# Editing a nanobody against holo-[acyl-carrier-protein] synthase

The target is bacterial holo-[acyl-carrier-protein] synthase: MIVGLGIDLVEIERIRRAMKNPRFVYRILTDSERALCTTPARVAGRWAAKEAVYKAVGLPLCWHDIEILQDHLGAPRVQIHSHQYDGKRLRLQVSITHERSHAAAVATLERVVMQVPTVS

The starting nanobody, numbered sequentially along its chain, is: QLQLQESGPGLVKPSETLSLTCTVSGGSILDDSEEWGWIRQPPGKGLEWIGHIISEEMARYNPSLENRVTISVDTSKNQFSLKLSSVTAADTAVYYCARGPDIRGHFDHRGQGTLVTVSS

Backbone model:
Amino acid sequence: MIVGLGIDLVEIERIRRAMKNPRFVYRILTDSERALCTTPARVAGRWAAKEAVYKAVGLPLCWHDIEILQDHLGAPRVQIHSHQYDGKRLRLQVSITHERSHAAAVATLERVVMQVPTVS
Amino acid sequence: QLQLQESGPGLVKPSETLSLTCTVSGGSILDDSEEWGWIRQPPGKGLEWIGHIISEEMARYNPSLENRVTISVDTSKNQFSLKLSSVTAADTAVYYCARGPDIRGHFDHRGQGTLVTVSS
Repeated sequence: MIVGLGIDLVEIERIRRAMKNPRFVYRILTDSERALCTTPARVAGRWAAKEAVYKAVGLPLCWHDIEILQDHLGAPRVQIHSHQYDGKRLRLQVSITHERSHAAAVATLERVVMQVPTVS
Repeated sequence: QLQLQESGPGLVKPSETLSLTCTVSGGSILDDSEEWGWIRQPPGKGLEWIGHIISEEMARYNPSLENRVTISVDTSKNQFSLKLSSVTAADTAVYYCARGPDIRGHFDHRGQGTLVTVSS
């Protein structure tokens, strides 16, 4: 069952201008994310993804509490670094897209229901 | 010694824009890693985070207010501002500018606060 949904859209040019101050990137991205995101488009994608995740999860997550890395095929993988987030019962998915001038992301949060079979 | 001072009209008509300015002395809003932003306290309620500065170009906002709020920076005056559009009586509150490691939950400095009343 989907229990959260978030979307965000950001202009890449706004991100590019913000990146002129290097503190901006260190504030929003972890060390691992900075290794992956060296262009304004990739940083904009992570900004949008973190905003979408923040809206979908509804916890007071900081920028570094939300980490968007990649799997071996280049698809985004989201991790939440907060003890308030019950990752065992929740499934969080994010999708990022770009066009020429903007980055957009959507996040869905699902509650995973597990039933233990009754014996005897 | 760091000081924050709110200024702006104390009375705003419904549907108009609430506009406040925070003047910072004894520190610089662009030179540290702390969050600088706005919080409010409606009568008889707890503190509500409005938003905070990420850079000169970017801010993060409370999702419940995101469509109506803008925070901007004037570096030449060491000031940042709040604009909240389309106000209703629900926006009546004491507004504070604040600084801290996470102004959504913890701040170490704030102004004295200014009451803004939304009324005909």

All structures and outcomes here are computed predictions, untested by experiment.

1. The first trial combines R60N in CDR2 with D102G in CDR3. Binder R60 forms a salt bridge with target E51, rests against target Y54 and W63, and hydrogen-bonds to the backbone of target L61. Binder D102 only grazes target C62. The pair is predicted to be deleterious. No reliable pose emerges, perhaps because asparagine lacks arginine's reach and charge, though glycine could also loosen CDR3.

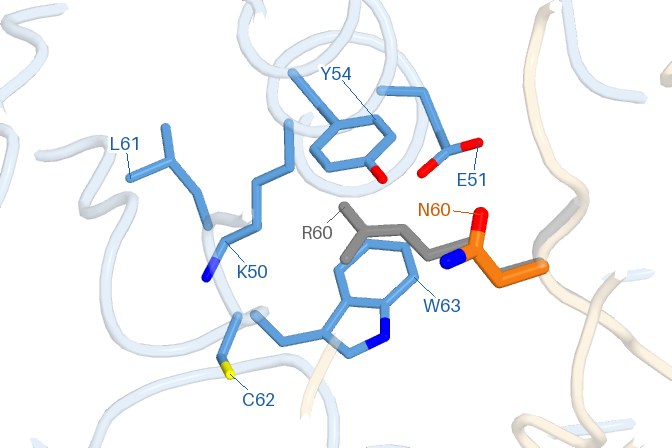
R60N overlaid on the starting pose near target E51, Y54 and W63, with the old side chain gray, the new one orange and target residues blue. These views use one predicted model apiece and draw its polar contacts as dashes; a bond that most other predictions lack is treated as absent in the text.

2. D32Y replaces a CDR1 aspartate that brushes target R23. The variant is predicted to bind better and becomes the running best. The tyrosine lies against target N21, and binder E34 gains a backbone hydrogen bond to target R27. The ring probably covers surface that aspartate cannot reach.

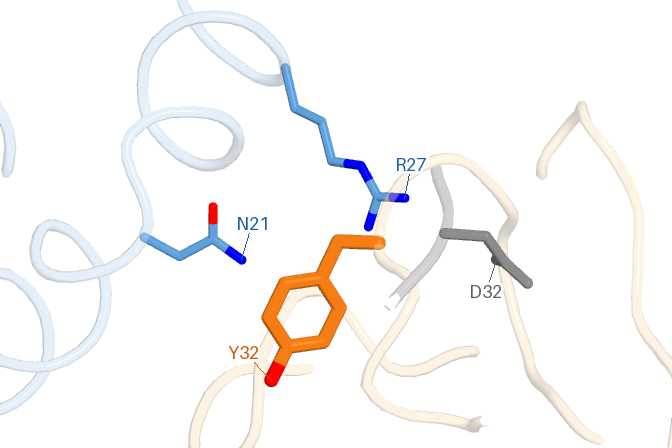
D32Y, with both binders overlaid, near target N21 and R27.

3. A59T and R60E alter neighbors in CDR2. Binder A59 skims target W47, while R60 pairs with target E51. Computed binding goes down sharply, and the binder cannot be placed with confidence. Repulsion between the new glutamate and target E51 is a likely cause, although A59T may contribute.

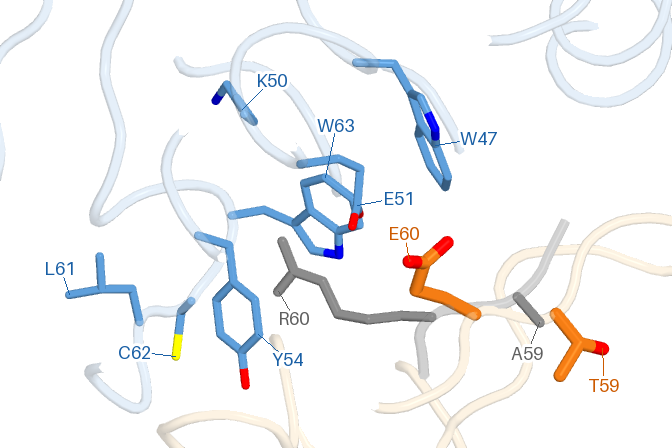
R60E and A59T near target W47, E51 and W63.

4. R60T shortens the same arginine, and I103L changes a CDR3 residue with no stable target contact. The result is a better predicted binder, so both edits carry forward. Binder T60 hydrogen-bonds to target E51 and touches target W63, apparently a compact substitute for the salt bridge. Binder L103 still has no steady partner. Elsewhere, binder S33 and E35 engage target R27 as binder E34 and I54 lose their backbone bonds to it, and binder D102 meets target C62.

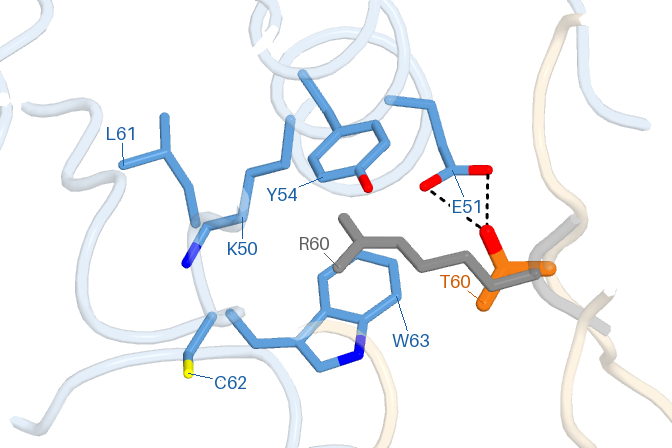
R60T near target E51, Y54 and W63.

5. Next come I54M and R104M. In CDR2, I54 sits among target F24, W47 and W63. In CDR3, R104 pairs with target E51, leans on target Y54 and bonds to the backbone of target L61. The edits are predicted to be strongly deleterious. Binder M54 trades target F24 for R27, and binder M104 keeps only target Y54. Either the lost polar bonds or a poorer fit among the aromatic rings could be responsible.

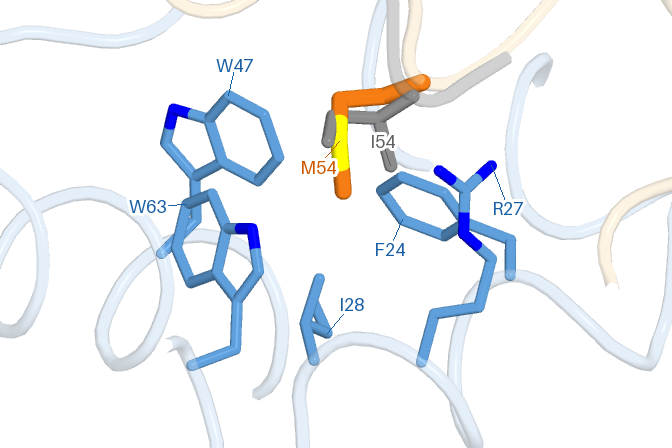
I54M among target F24, R27, W47 and W63.

6. S33L and E35I change two CDR1 residues that hold target R27, the serine through a backbone hydrogen bond and the glutamate through packing and a salt bridge. This variant is predicted to bind much worse. Binder L33 contacts target R23 instead, while I35 touches target R27 without pairing with its charge. Hydrocarbon side chains seem poorly suited to this pair of arginines.

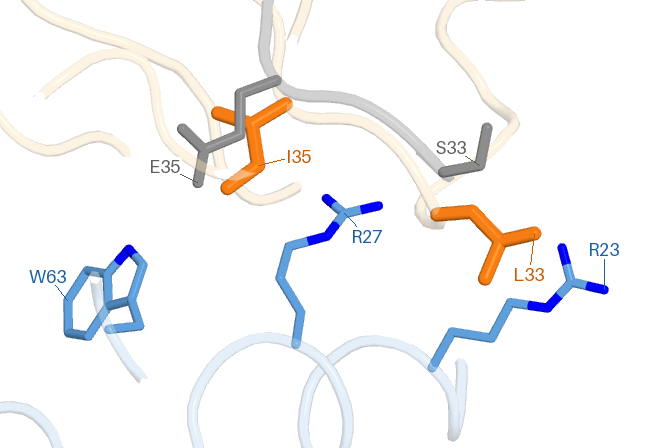
E35I and S33L near target R23 and R27.

7. S33Y and T60W put large rings where binder S33 bonds to target R27 and binder T60 meets target E51 and W63. Computed binding falls steeply. There is no dependable pose to inspect, so crowding at either site is only a guess.

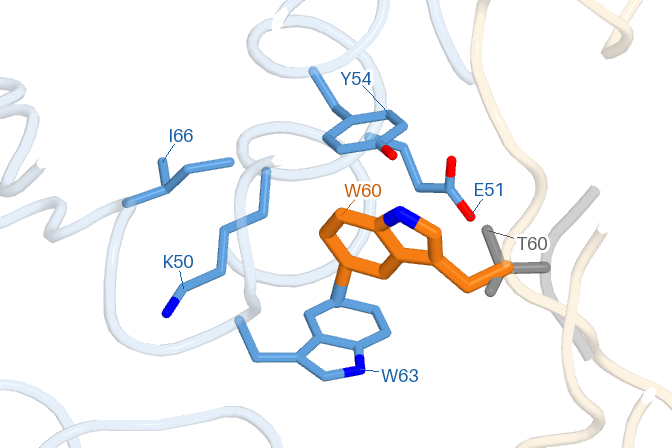
T60W near target E51, Y54 and W63.

8. T60R alone restores the arginine, replacing threonine's contacts with target E51 and W63. It gives a poorer predicted binder, and T60 stays. The arginine recovers its original contacts, but binder S33 loses its bond to target R27, binder P63 leaves target K55, and binder D102 leaves target C62. In this setting, those losses may outweigh the salt bridge.

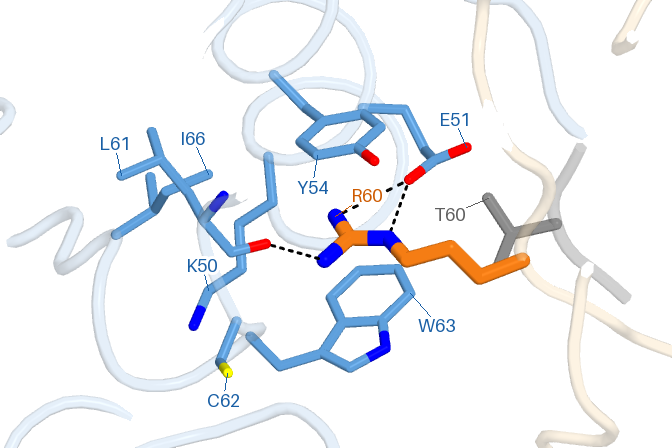
T60R near target E51, Y54, L61 and W63.

9. M58Y is paired with R104V. In CDR2, M58 nestles among target R14, I15, F24 and W47, while binder R104 reaches target E51, Y54 and L61. The combination is predicted to be highly deleterious and yields no trustworthy pose. A rigid ring may not fit where methionine can bend, and valine cannot supply arginine's polar bonds, but the two effects cannot be separated.

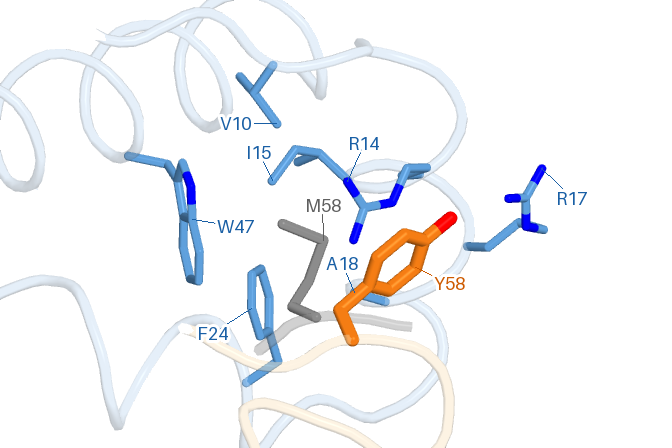
M58Y overlaid on the earlier pose, among target R14, I15, F24 and W47.

10. T60R returns, now with D102L. Binder T60 contacts target E51 and W63, and D102 rests on target C62. Computed binding goes up, making this the running best. Binder R60 makes the same contacts as in trial 8. Binder L102 has no steady partner, but its neighbor L103 now settles against target Y54 and P60. Only D102L separates this variant from trial 8, so it accounts for that difference, probably by repositioning CDR3.

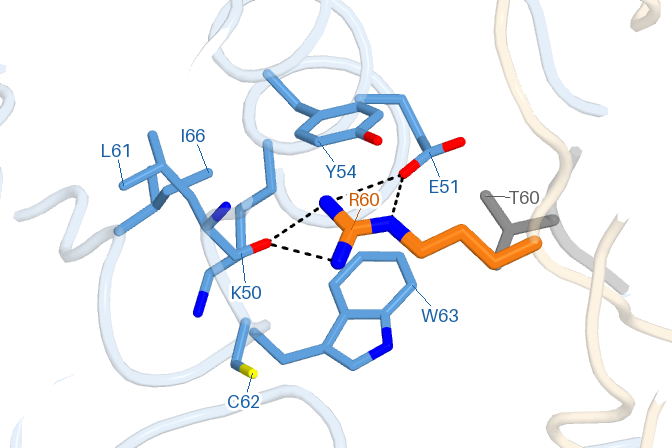
T60R beside target E51, Y54, L61 and C62.

11. E57V removes a CDR2 glutamate that makes a backbone hydrogen bond to target R14 and lies along target R17 in a salt bridge. The variant is a far poorer predicted binder, with no convincing pose. The charge pair probably helps anchor CDR2 to this basic helix, and a branched valine may also disturb the backbone bond.

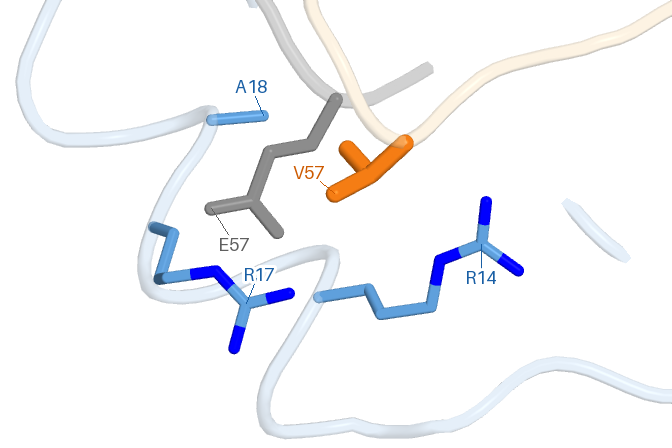
E57V near target R14, R17 and A18.

12. H52V and I54V trim two CDR2 side chains. Binder H52 hardly reaches target R27, while I54 contacts target F24, R27, W47 and W63. The pair is predicted to be beneficial and joins the running best. Binder V54 keeps all three aromatic partners and a backbone bond to target R27, while V52 makes no lasting contact. Binder Y32 gains target F24 and R27, and binder R104 gains target C62. The smaller residues may let the neighboring loops sit closer, though neither edit is tested alone.

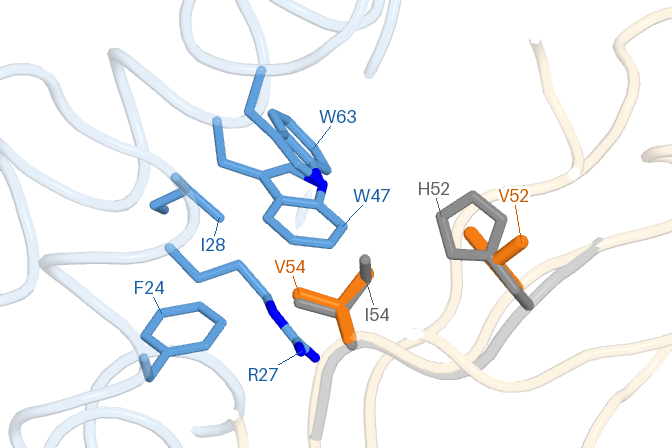
I54V and H52V near target F24, R27, W47 and W63.

13. S33W enlarges a CDR1 serine that now only brushes target R27. Computed binding drops a long way. The tryptophan lies against target R23, and binder Y32 loses its packing against target R27. Together with the leucine and tyrosine variants, this suggests that bulk at position 33 disrupts the fit of CDR1.

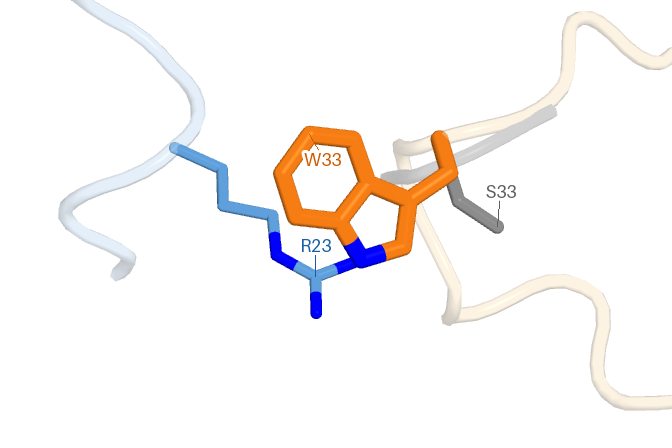
S33W beside target R23.

14. Y32N comes with S55F. Binder Y32 spreads across target N21, R23, F24 and R27, and S55 in CDR2 also touches target F24. The variant is predicted to bind far worse, and its placement is uncertain. Losing the tyrosine's broad surface, crowding target F24 with a new ring, or both could explain this.

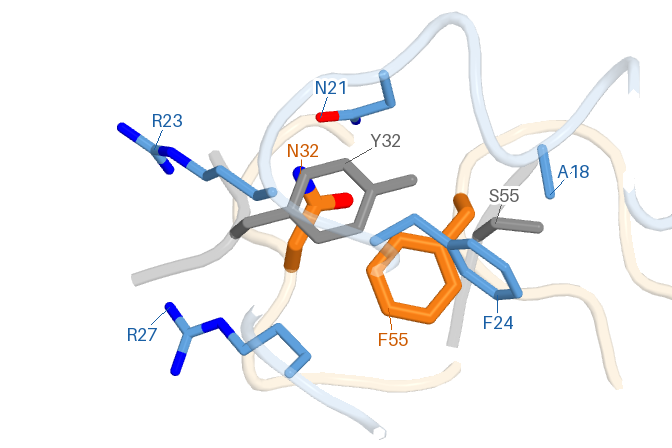
Y32N and S55F near target N21, R23, F24 and R27.

15. E34A shortens a CDR1 residue that makes a backbone hydrogen bond to target R27. The edit is predicted to be neutral and is not kept. Alanine preserves the bond, which suggests that the glutamate side chain matters little. Binder L103 also exchanges target Y54, P60 and L61 for C62, and the contacts do not explain why that carries no apparent cost.

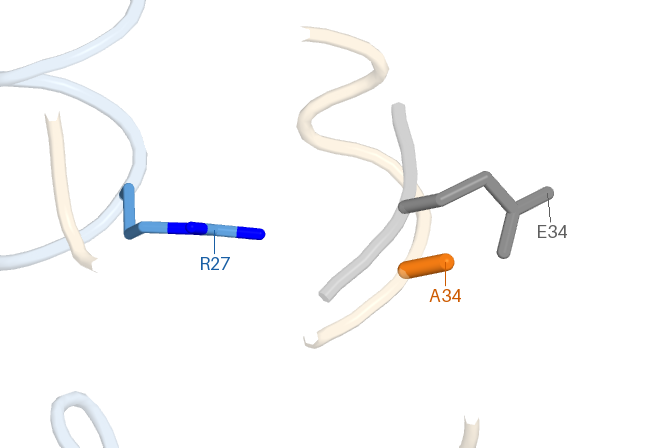
E34A beside target R27.

16. L103K puts a charge where the CDR3 leucine rests on target Y54, P60 and L61. Computed binding goes down. The lysine touches only target C62, probably because its charged tip suits the largely nonpolar patch less well than leucine does.

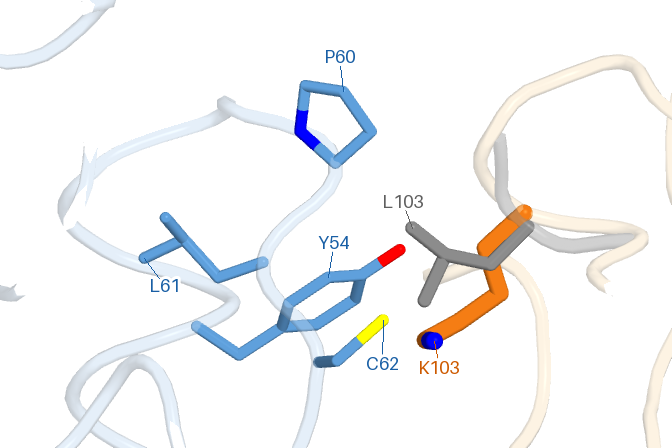
L103K near target Y54, P60, L61 and C62.

17. R60L replaces the arginine that links target E51, Y54, L61 and W63. This is predicted to be strongly deleterious. Leucine touches target E51 and W63 but makes no polar bonds, and binder V54, S55 and L103 each lose an aromatic partner. A nonpolar group beside the target's glutamate appears to be a poor substitute.

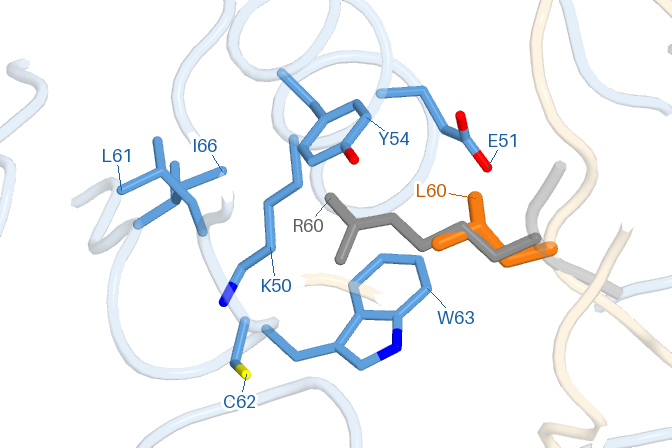
R60L near target E51, Y54, L61 and W63.

18. R60T revisits threonine in place of that arginine and its four target partners. The variant is predicted to bind much worse. Binder T60 contacts target E51 and W63 as in trial 4, but binder L103 loses target Y54 and L61, and binder Y32 stops packing against target R27. The preference seen in trial 8 has reversed, suggesting that the binder's fit with L102, V52 and V54 depends on arginine.

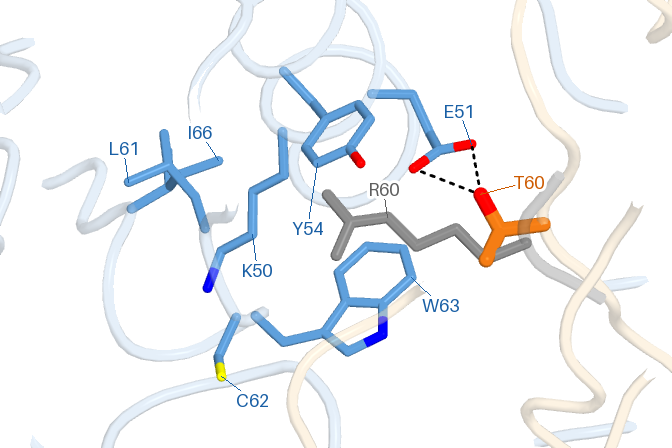
R60T beside target E51, Y54, L61 and W63.

19. Y32Q and E57D change the binder tyrosine covering target N21, R23, F24 and R27 and the glutamate holding target R14 and R17. The result is a poorer predicted binder. Binder Q32 retains only target R23. Binder D57 keeps the backbone bond and salt bridge but no longer lies along target R17. Reduced packing at either position is the likely cost.

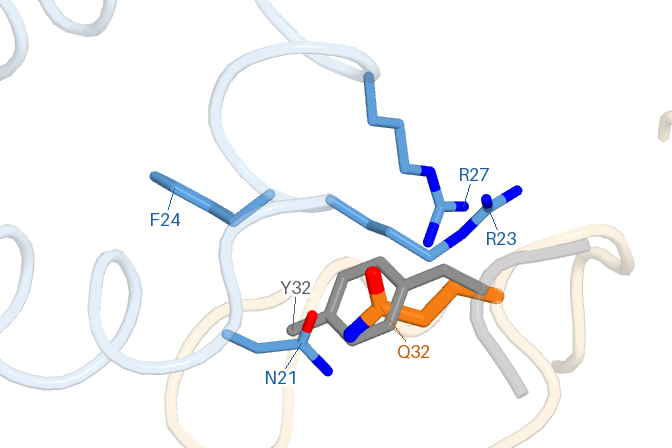
Y32Q near target N21, R23, F24 and R27.

The overall best is the design from trial 12. It carries D32Y, H52V, I54V, D102L and I103L, has a confidently modelled interface, and is predicted to bind far better than the start.

Its sequence is: QLQLQESGPGLVKPSETLSLTCTVSGGSILDYSEEWGWIRQPPGKGLEWIGVIVSEEMARYNPSLENRVTISVDTSKNQFSLKLSSVTAADTAVYYCARGPLLRGHFDHRGQGTLVTVSS

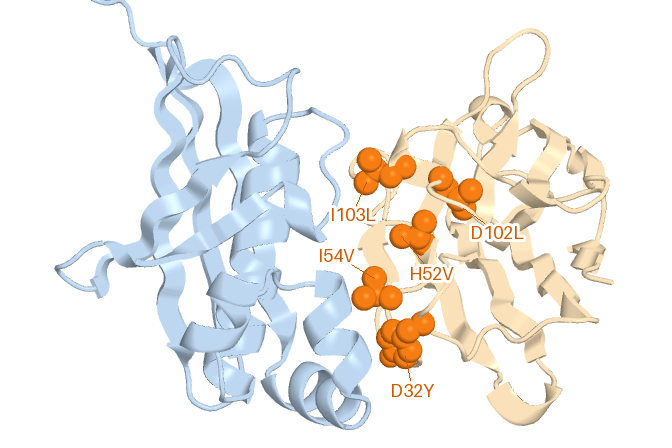
The whole final complex, with the target pale blue, the binder pale orange and side chains that differ from the start as orange spheres.

Against this target, the predictions favor a hydrophobic center flanked by matched charges. CDR2 supplies the center, with a compact V54 and a flexible M58 together covering target F24, W47 and W63. Beside them, an acidic E57 pairs with target R17, and a long, basic R60 pairs with target E51 while reaching the backbone of target L61. Position 60 depends on its surroundings: threonine is preferred in an earlier design with D102, but arginine is strongly preferred in the final one.

Around that center, the predictions favor an aromatic residue at binder position 32, a small one at 33 and backbone hydrogen bonds to target R27. In CDR3, they favor leucine at 103 against target Y54, P60 and L61, with leucine at 102 apparently helping indirectly. Binder R104 pairs with target D65 in the final model, and framework residues W49, P63 and E66 add contacts around target Y54 and K55.

The predictions argue most directly against bulk at binder position 33, nonpolar replacements for E57 or R60, and lysine at 103. Methionine at 54, rings at 55 or 58, and loss of charge at 35 or 104 also look risky, though each appears only alongside another edit.